A nanobody against bacterial ribosomal protein uL23

The starting design is a nanobody that lies against uL23, a protein of the bacterial large ribosomal subunit, using all three CDR loops and some framework. Structures and changes in binding all come from computer prediction, with no laboratory measurement. Both chains are numbered sequentially, without an antibody numbering scheme.

Target sequence: MSLYTIIKRPVVTEKSQRLELEGVYTVVVSPESTKVDVRTAFERLYGVQVEKVNMITTREKFRNSKHGVQVKRKSRLKALVTLKKGQRIADLQKVTIKD

Starting binder: QVQLAETGGGLVQPGGARTLSCAASESIFKLAMLGWYRQAPGKPRELVAEIYKKNRIFYGDSLKGRFTISRDNAANTVNLQMNNLAPEDTALYYCNALKYESGEFKQYWGQGTQVTVSS

Structure prediction before any mutation:
Amino acid sequence: MSLYTIIKRPVVTEKSQRLELEGVYTVVVSPESTKVDVRTAFERLYGVQVEKVNMITTREKFRNSKHGVQVKRKSRLKALVTLKKGQRIADLQKVTIKD
Amino acid sequence: QVQLAETGGGLVQPGGARTLSCAASESIFKLAMLGWYRQAPGKPRELVAEIYKKNRIFYGDSLKGRFTISRDNAANTVNLQMNNLAPEDTALYYCNALKYESGEFKQYWGQGTQVTVSS
């Protein structure tokens, strides 16, 4: 499996940004990925050392429209990636081959 | 148009060497990470090599130190030097790029270049 397929995008929320201050980074990952896959991909992608990975499944949720009809939201697999002390990532979106 | 183009494939005798080249568009080369993958018939696509910033290179486990990836910033290419080729290295070799755009990481693949090592 290509490690490039493991990490889909960073999660950018107020909560995820607060967690980054603690060295914890939140990403959407491939549904079939494991903790080991995510650790390997994250370390290669960002050049950091990972202490632990926690996997979180976001279940399908129903929300009501103004007419009472429930609408399904897609499930997402997320990973909380905790870096070893002293490691930080300035921008999860920058993965360029240059500099 | 074409964002990644592989060249350098062909027929090689066992023990031979070959260099593959991946030409990338300027936007891909400047804004993405690049690597090489290969796929033999009936087998899954497997990592050959990935190159990140100048000092971070990763190779697939099955290559036994015979392959070297490098980049040429002036030519916008990523090159794969393959040495001591064996019939087991016969495969379609693909250039691959990973770029963040429009809120997600996207992969780009070249068309592939065939390397055939005669048995």
């Amino acid at each position: 499996m290509s490690l490039y397929t493991i990490i889909k995008r960073p999660v950018v929320t107020e909560k995820s940004q607060r967690l980054e201050l603690e060295g914890v980074y939140t990403v959407v990952v491939s549904p079939e990925s494991t903790k080991v896959d995510v650790r390997t991909a994250f370390e290669r992608l960002y050049g950091v050392q990972v202490e632990k990975v926690n996997m979180i499944t976001t279940r399908e949720k129903f929300r009501n429209s103004k007419h009472g009809v429930q609408v399904k939201r897609k499930s997402r697999l997320k990973a909380l990636v905790t870096l070893k002390k002293g490691q930080r990532i300035a921008d999860l979106q920058k993965v360029t081959i240059k500099d | 148009q074409v964002q990644l183009a592989e060249t350098g494939g062909g027929l090689v005798q066992p023990g031979g060497a070959r260099t593959l080249s991946c030409a990338a568009s300027e936007s891909i080369f400047k804004l993405a990470m690049l690597g090489w993958y290969r796929q033999a018939p009936g087998k899954p696509r497997e990592l050959v090599a990935e190159i990140y910033k100048k000092n971070r290179i990763f190779y697939g486990d099955s290559l036994k130190g015979r392959f070297t990836i490098s980049r040429d910033n002036a030519a916008n290419t990523v090159n794969l030097q393959m040495n001591n080729l064996a019939p087991e290295d016969t495969a379609l070799y693909y250039c691959n790029a990973l770029k963040y755009e429009s809120g997600e990481f996207k992969q780009y693949w070249g068309q592939g270049t065939q390397v055939t090592v005669s048995s």

CDR1 runs along the target's tail, from V95 to K98. CDR2 covers the end of a target helix at R44 and L45, where the binder's E50 forms a salt bridge with R44. CDR3 meets the target's Y4, I7 to P10, Q93 and V95. Each mutant is compared with the baseline, the best design so far, and its replacements are kept only if it improves on it.

The first mutant carries K53N and K54G in CDR2. K53 only grazes the target's T96 to D99, and K54 has no lasting contact. When the pair is modeled, the complex is stabilized, and this becomes the baseline. N53 rests against the target's I97 and D99, G54 makes a backbone hydrogen bond to D99, and the binder's backbone bond to I97 passes from A32 to L31. Shorter residues may let the turn approach the tail, though the two effects cannot be separated.

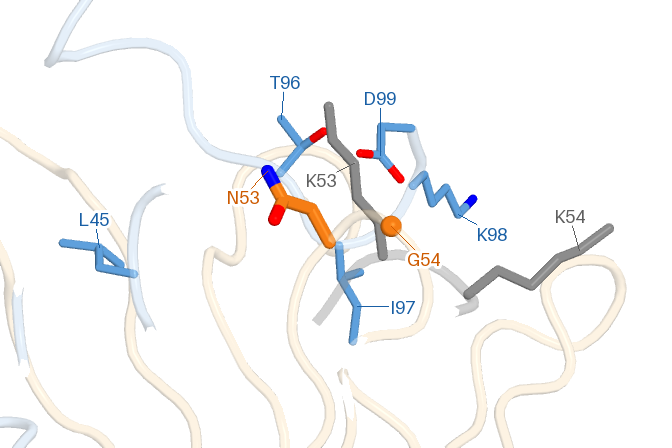
K53N and K54G near the target's T96 to D99, with old side chains gray, new ones orange and target residues blue. Throughout, dashed lines are the polar contacts of just the one model drawn; a bond that most other predictions lack is treated as absent in the text.

Y100N changes a CDR3 tyrosine that lies against the target's P10 and Q93 and hydrogen bonds to Q93. It is predicted to strongly disfavor binding. Asparagine bonds to the backbone of Q93 but loses the packing, and several contacts with the tail disappear. A small amide probably cannot substitute for an aromatic face against proline.

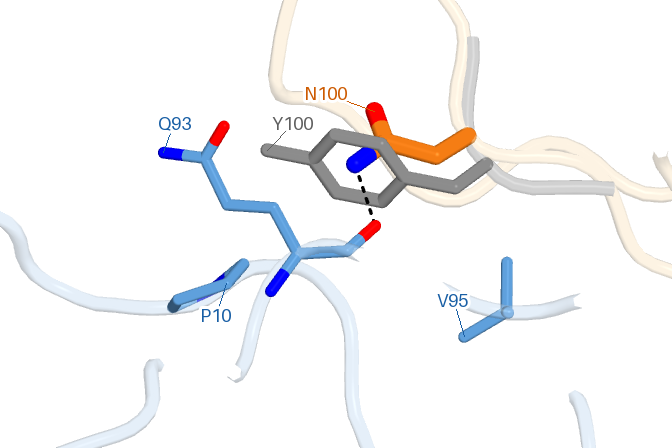
Y100N with the target's P10, Q93 and V95.

Y52R and N53H alter adjacent CDR2 residues, the tyrosine touching the target's Y4, R44 and L45, the asparagine its I97 and D99. The pair appears highly detrimental to predicted binding, and no reliable arrangement of the complex emerges. Arginine would put positive charge beside the target's R44, a plausible cause, although histidine may contribute.

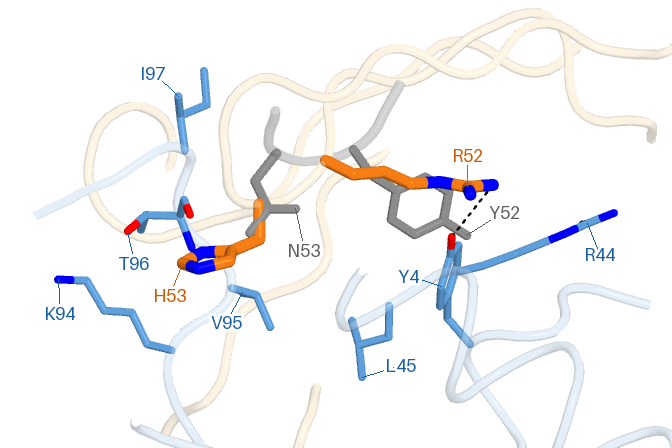
Y52R and N53H with the target's Y4, R44, L45 and K94 to I97.

R56G comes with Q107V. In CDR2, R56 hydrogen bonds to the backbone of the target's R44 and L45 and leans on G47; in CDR3, Q107 touches the target's Y4. Set against the baseline, this mutant's computed binding is far inferior, and its placement is uncertain. Arginine suits the free carbonyls at a helix end, and glycine has no side chain to reach them, but the valine's share is unknown.

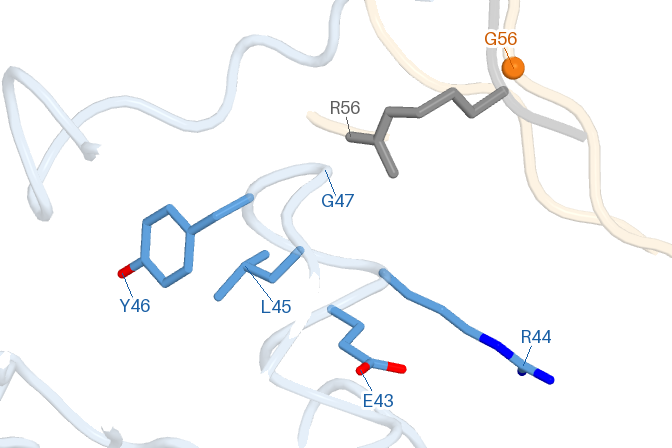
R56G with the target's E43 to G47.

L31K replaces the CDR1 leucine whose backbone bonds to that of the target's I97. When it is modeled, the complex is destabilized. Lysine merely brushes the target's V95 and T96, and the backbone bond is lost, as is the binder's A32 contact with V95. The binder's M33 and Y37 gain contacts without compensating. A long side chain may disturb how this loop meets the tail.

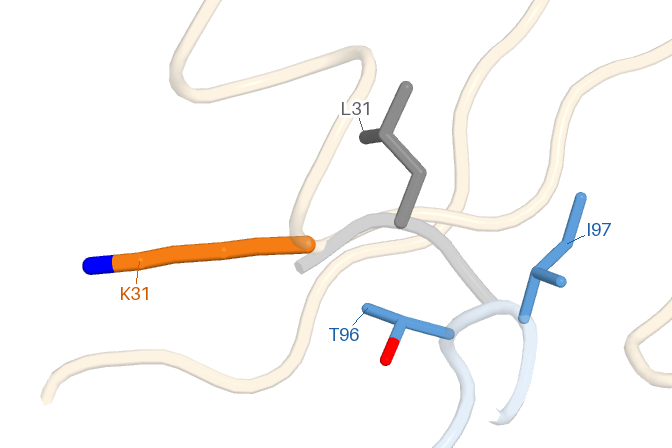
L31K with the target's T96 and I97.

G54N adds a side chain to the CDR2 glycine whose backbone bonds to the target's D99. It is expected to disfavor binding strongly. The binder shifts, asparagine only skims the target's T96 and I97, and CDR1 loses contacts with V95 and I97. The turn may need glycine's compactness or flexibility to sit as it does in the baseline.

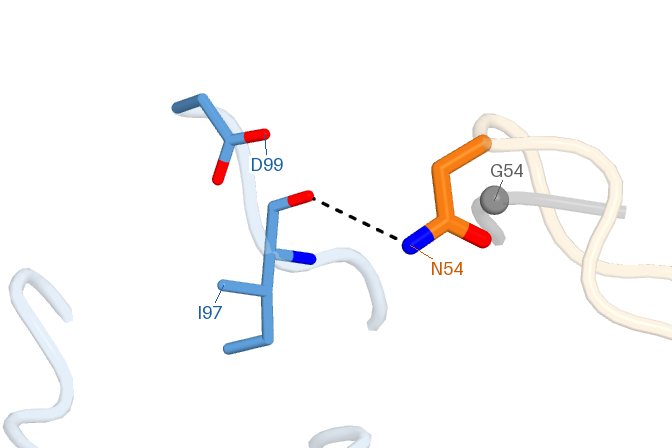
G54N with the target's I97 and D99.

L31F puts an aromatic ring in place of the leucine backbone-bonded to the target's I97. It appears detrimental to predicted binding. Like lysine, phenylalanine hardly meets the target's V95 and T96 and gives up that bond, while the binder's Y100 loses its hydrogen bond to Q93. Since charged and nonpolar replacements both fare worse, size may matter more here than polarity.

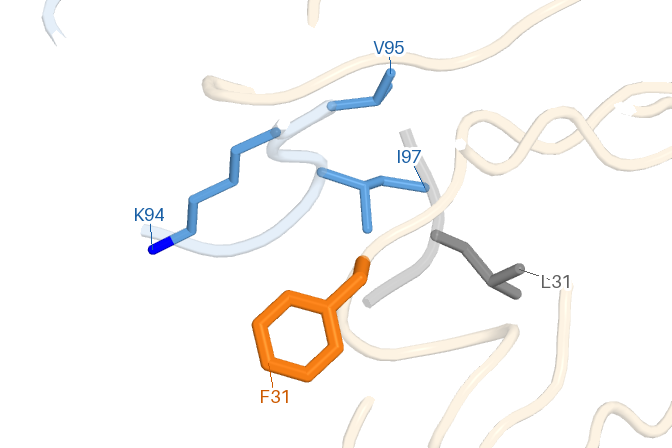
L31F with the target's K94, V95 and I97, the old binder laid onto the new pose.

I51V and L98T shorten a CDR2 residue at the fringe of the target's I97 and a CDR3 residue against its Y4. Compared with the baseline, predicted binding is far inferior, with no dependable binding position. Threonine would offer the tyrosine less nonpolar surface, but valine could also alter the support beneath CDR2.

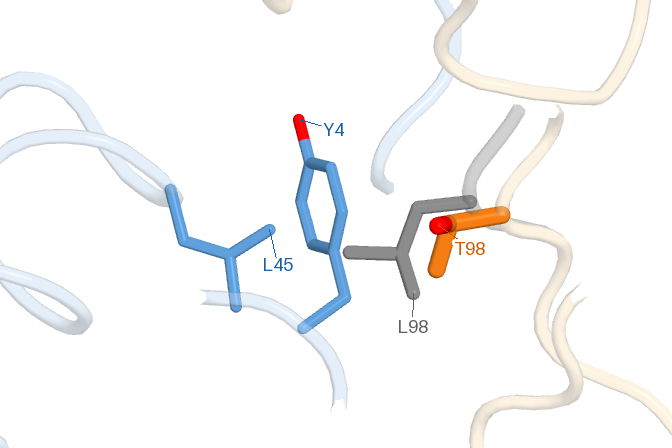
L98T with the target's Y4 and L45.

L34M, E104I and F105Y come together. L34 in CDR1 touches the target's I97. In CDR3, E104 grazes the target's K8 and R9, while F105 nestles among I7, L45 and V95 and pairs its backbone with K8. When the three are modeled, the complex is greatly destabilized and its geometry is left in doubt. A hydroxyl in that nonpolar patch could be costly, as could removing an acid near basic residues; neither is isolated.

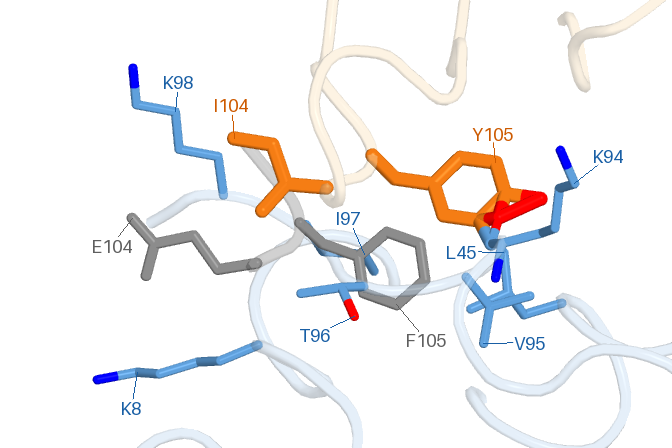
F105Y and E104I with the target's K8, L45 and K94 to K98.

G54E places an acid at the glycine that bonds to the target's D99. It is predicted to disfavor binding sharply, and the binder finds no trustworthy position. Repulsion from D99 is possible, but neutral asparagine also fares badly, so losing glycine is the simpler explanation.

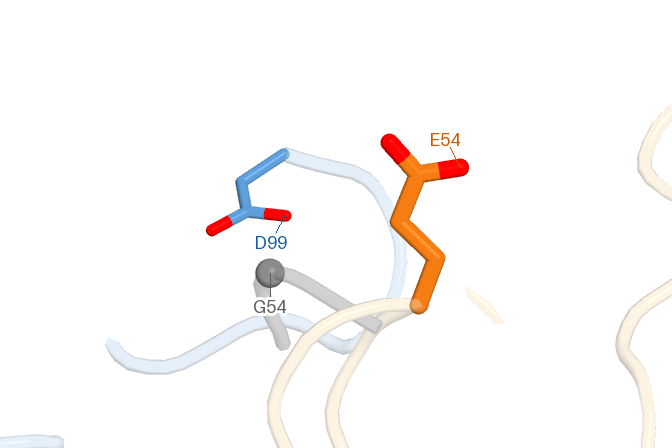
G54E with the target's D99, the variant laid onto the earlier design's pose.

L98F and Q107N change CDR3 residues that both contact the target's Y4. Together they appear very detrimental to modeled binding. Both still touch Y4, and phenylalanine also reaches the target's L45, yet the binder's L31, A32 and N53 lose contacts with the tail. The larger ring may unsettle the fit elsewhere, though the contacts do not clearly explain so large a loss.

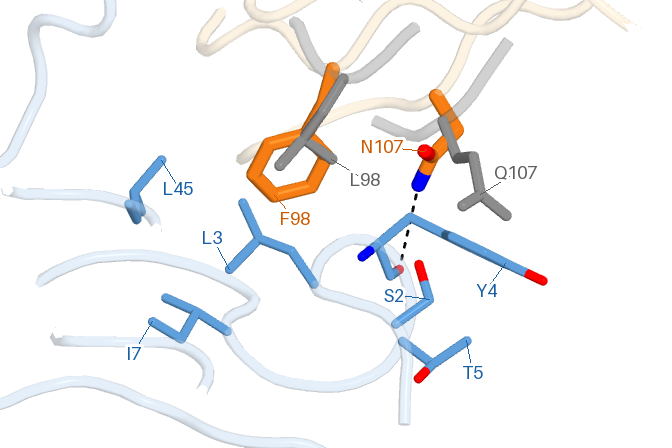
L98F and Q107N with the target's S2 to T5, I7 and L45.

R56G is next combined with F58L and N96T. R56 bonds to the target's helix end, F58 in CDR2 lies against the target's R44, and N96 in CDR3 has no persistent partner. Against the baseline, computed binding is far inferior, and the model cannot place the binder with confidence. Both mutants lacking R56 fare this way, which suggests that its hydrogen bonds matter, although each has other changes.

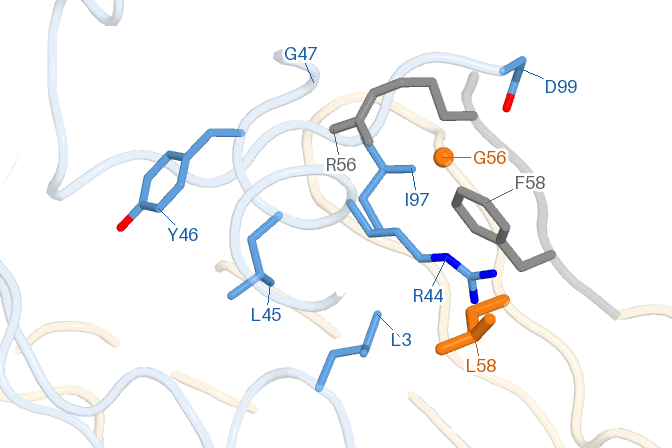
R56G and F58L with the target's R44 to G47, I97 and D99.

F29S replaces a CDR1 phenylalanine in only glancing contact with the target's T96 to K98. When it is modeled, the complex is stabilized, and this mutant becomes the baseline. Serine settles against the target's K98, while the binder's L34 loses I97 and its N53 loses D99. A small polar residue may suit this charged edge better than a poorly buried ring.

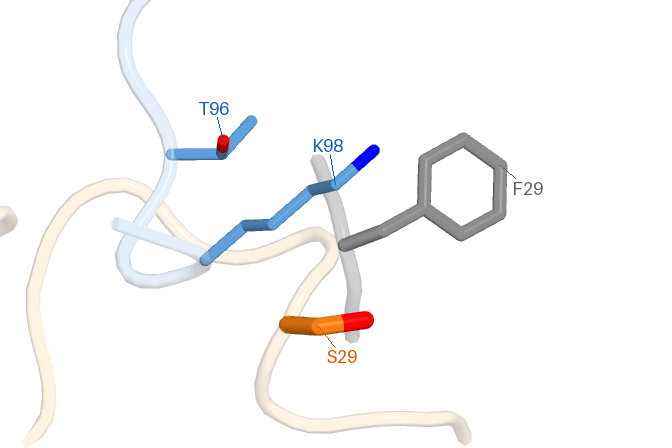
F29S with the target's T96 and K98.

Y52E, N53S and Q107N follow. Y52 covers the target's R44 and L45, N53 touches I97, and Q107 both packs against and hydrogen bonds to Y4. The combination is expected to disfavor binding heavily, and it yields no credible docked structure. Mutants with either charge at binder position 52 thus fare poorly, hinting that the ring is what counts, though neither changes that position alone.

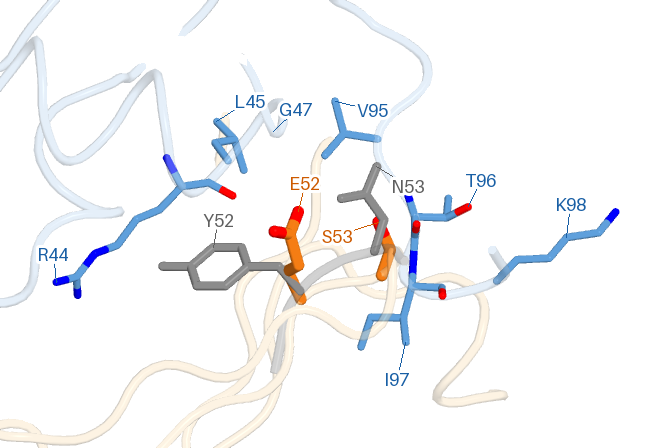
Y52E and N53S with the target's R44, L45, G47 and V95 to K98, the variant laid onto the earlier design's pose.

K30W and F105N change a CDR1 lysine that just reaches the target's T96 and the phenylalanine seated among I7, L45 and V95. The pair appears highly detrimental to predicted binding. Tryptophan stays peripheral. Asparagine keeps the backbone bond to the target's K8 and bonds to the backbone of I7, and the binder's E104 gains a salt bridge with R9. These polar gains probably cannot repay the lost hydrophobic packing, though tryptophan may share the blame.

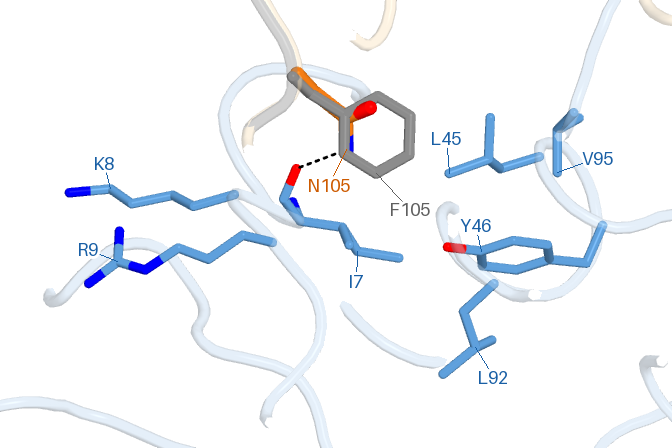
F105N with the target's I7 to R9, L45, Y46, L92 and V95.

L31A, N53L and N96L alter all three loops. L31 is backbone-bonded to the target's I97, N53 rests on I97, and N96 scarcely reaches Y4. Set against the baseline, predicted binding is superior, and all three are kept. The binder shifts, bringing L53 onto the target's V95 and L96 onto its Y4, which the binder's L98 leaves. A31 has no stable contact, so the bond to I97 is evidently dispensable in this arrangement. Leucines on nonpolar surfaces plausibly explain the gain, but no single replacement can be credited.

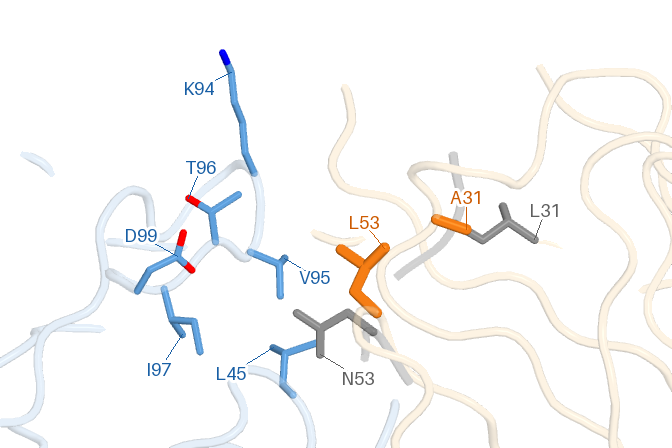
N53L and L31A with the target's L45, K94 to I97 and D99.

F58A removes the CDR2 ring lying against the target's R44. When it is modeled, the complex is destabilized, and the baseline stands. Alanine still touches R44, but presumably covers less of it and cannot offer a cation–π interaction.

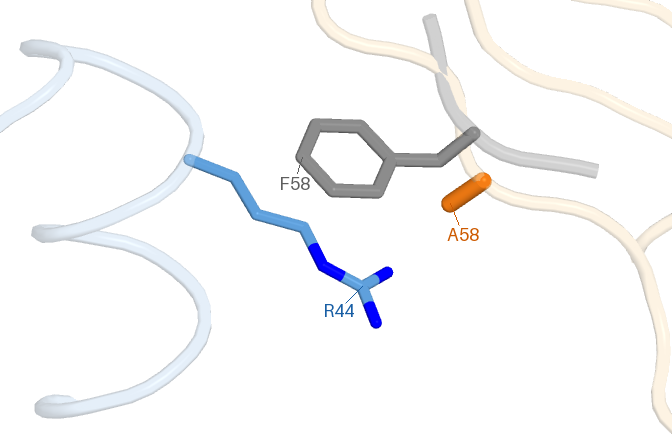
F58A with the target's R44.

The best design overall carries F29S, L31A, N53L, K54G and N96L. Its predicted binding is far better than that of the starting design, and its interface is modeled with confidence.

Final binder: QVQLAETGGGLVQPGGARTLSCAASESISKAAMLGWYRQAPGKPRELVAEIYLGNRIFYGDSLKGRFTISRDNAANTVNLQMNNLAPEDTALYYCLALKYESGEFKQYWGQGTQVTVSS

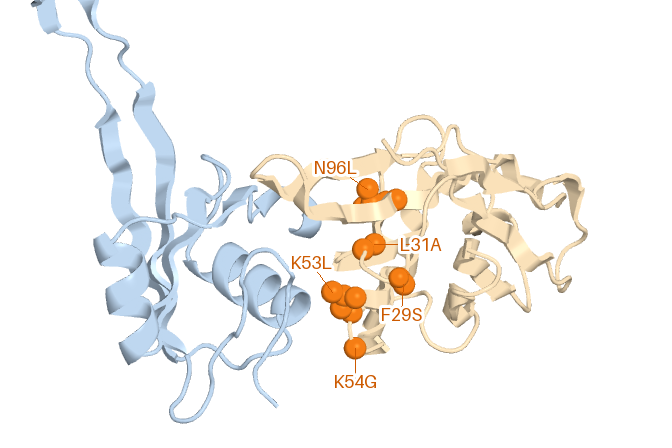
The whole final complex, target pale blue and binder pale orange, with side chains that differ from the start as orange spheres.

For this target, the predictions favor nonpolar contacts framed by a few polar ones. The target's I7, L45 and V95 take a phenylalanine at binder position 105, backbone-paired with K8, while P10 and Q93 take a tyrosine at 100. The helix end at R44 and L45 is best served by the binder's aromatic Y52 and F58, acidic E50 and hydrogen-bonding R56. The target's Y4 is surrounded by the binder's Y37, L96, Q107 and W109, and its V95 accepts a leucine at 53. Near the tail, the predictions favor glycine at binder position 54 and a small residue at 29. They weigh against long or bulky side chains at 31, shrinking the rings at 58 and 100, and, less certainly, charge at 52, polarity at 105 or removal of R56.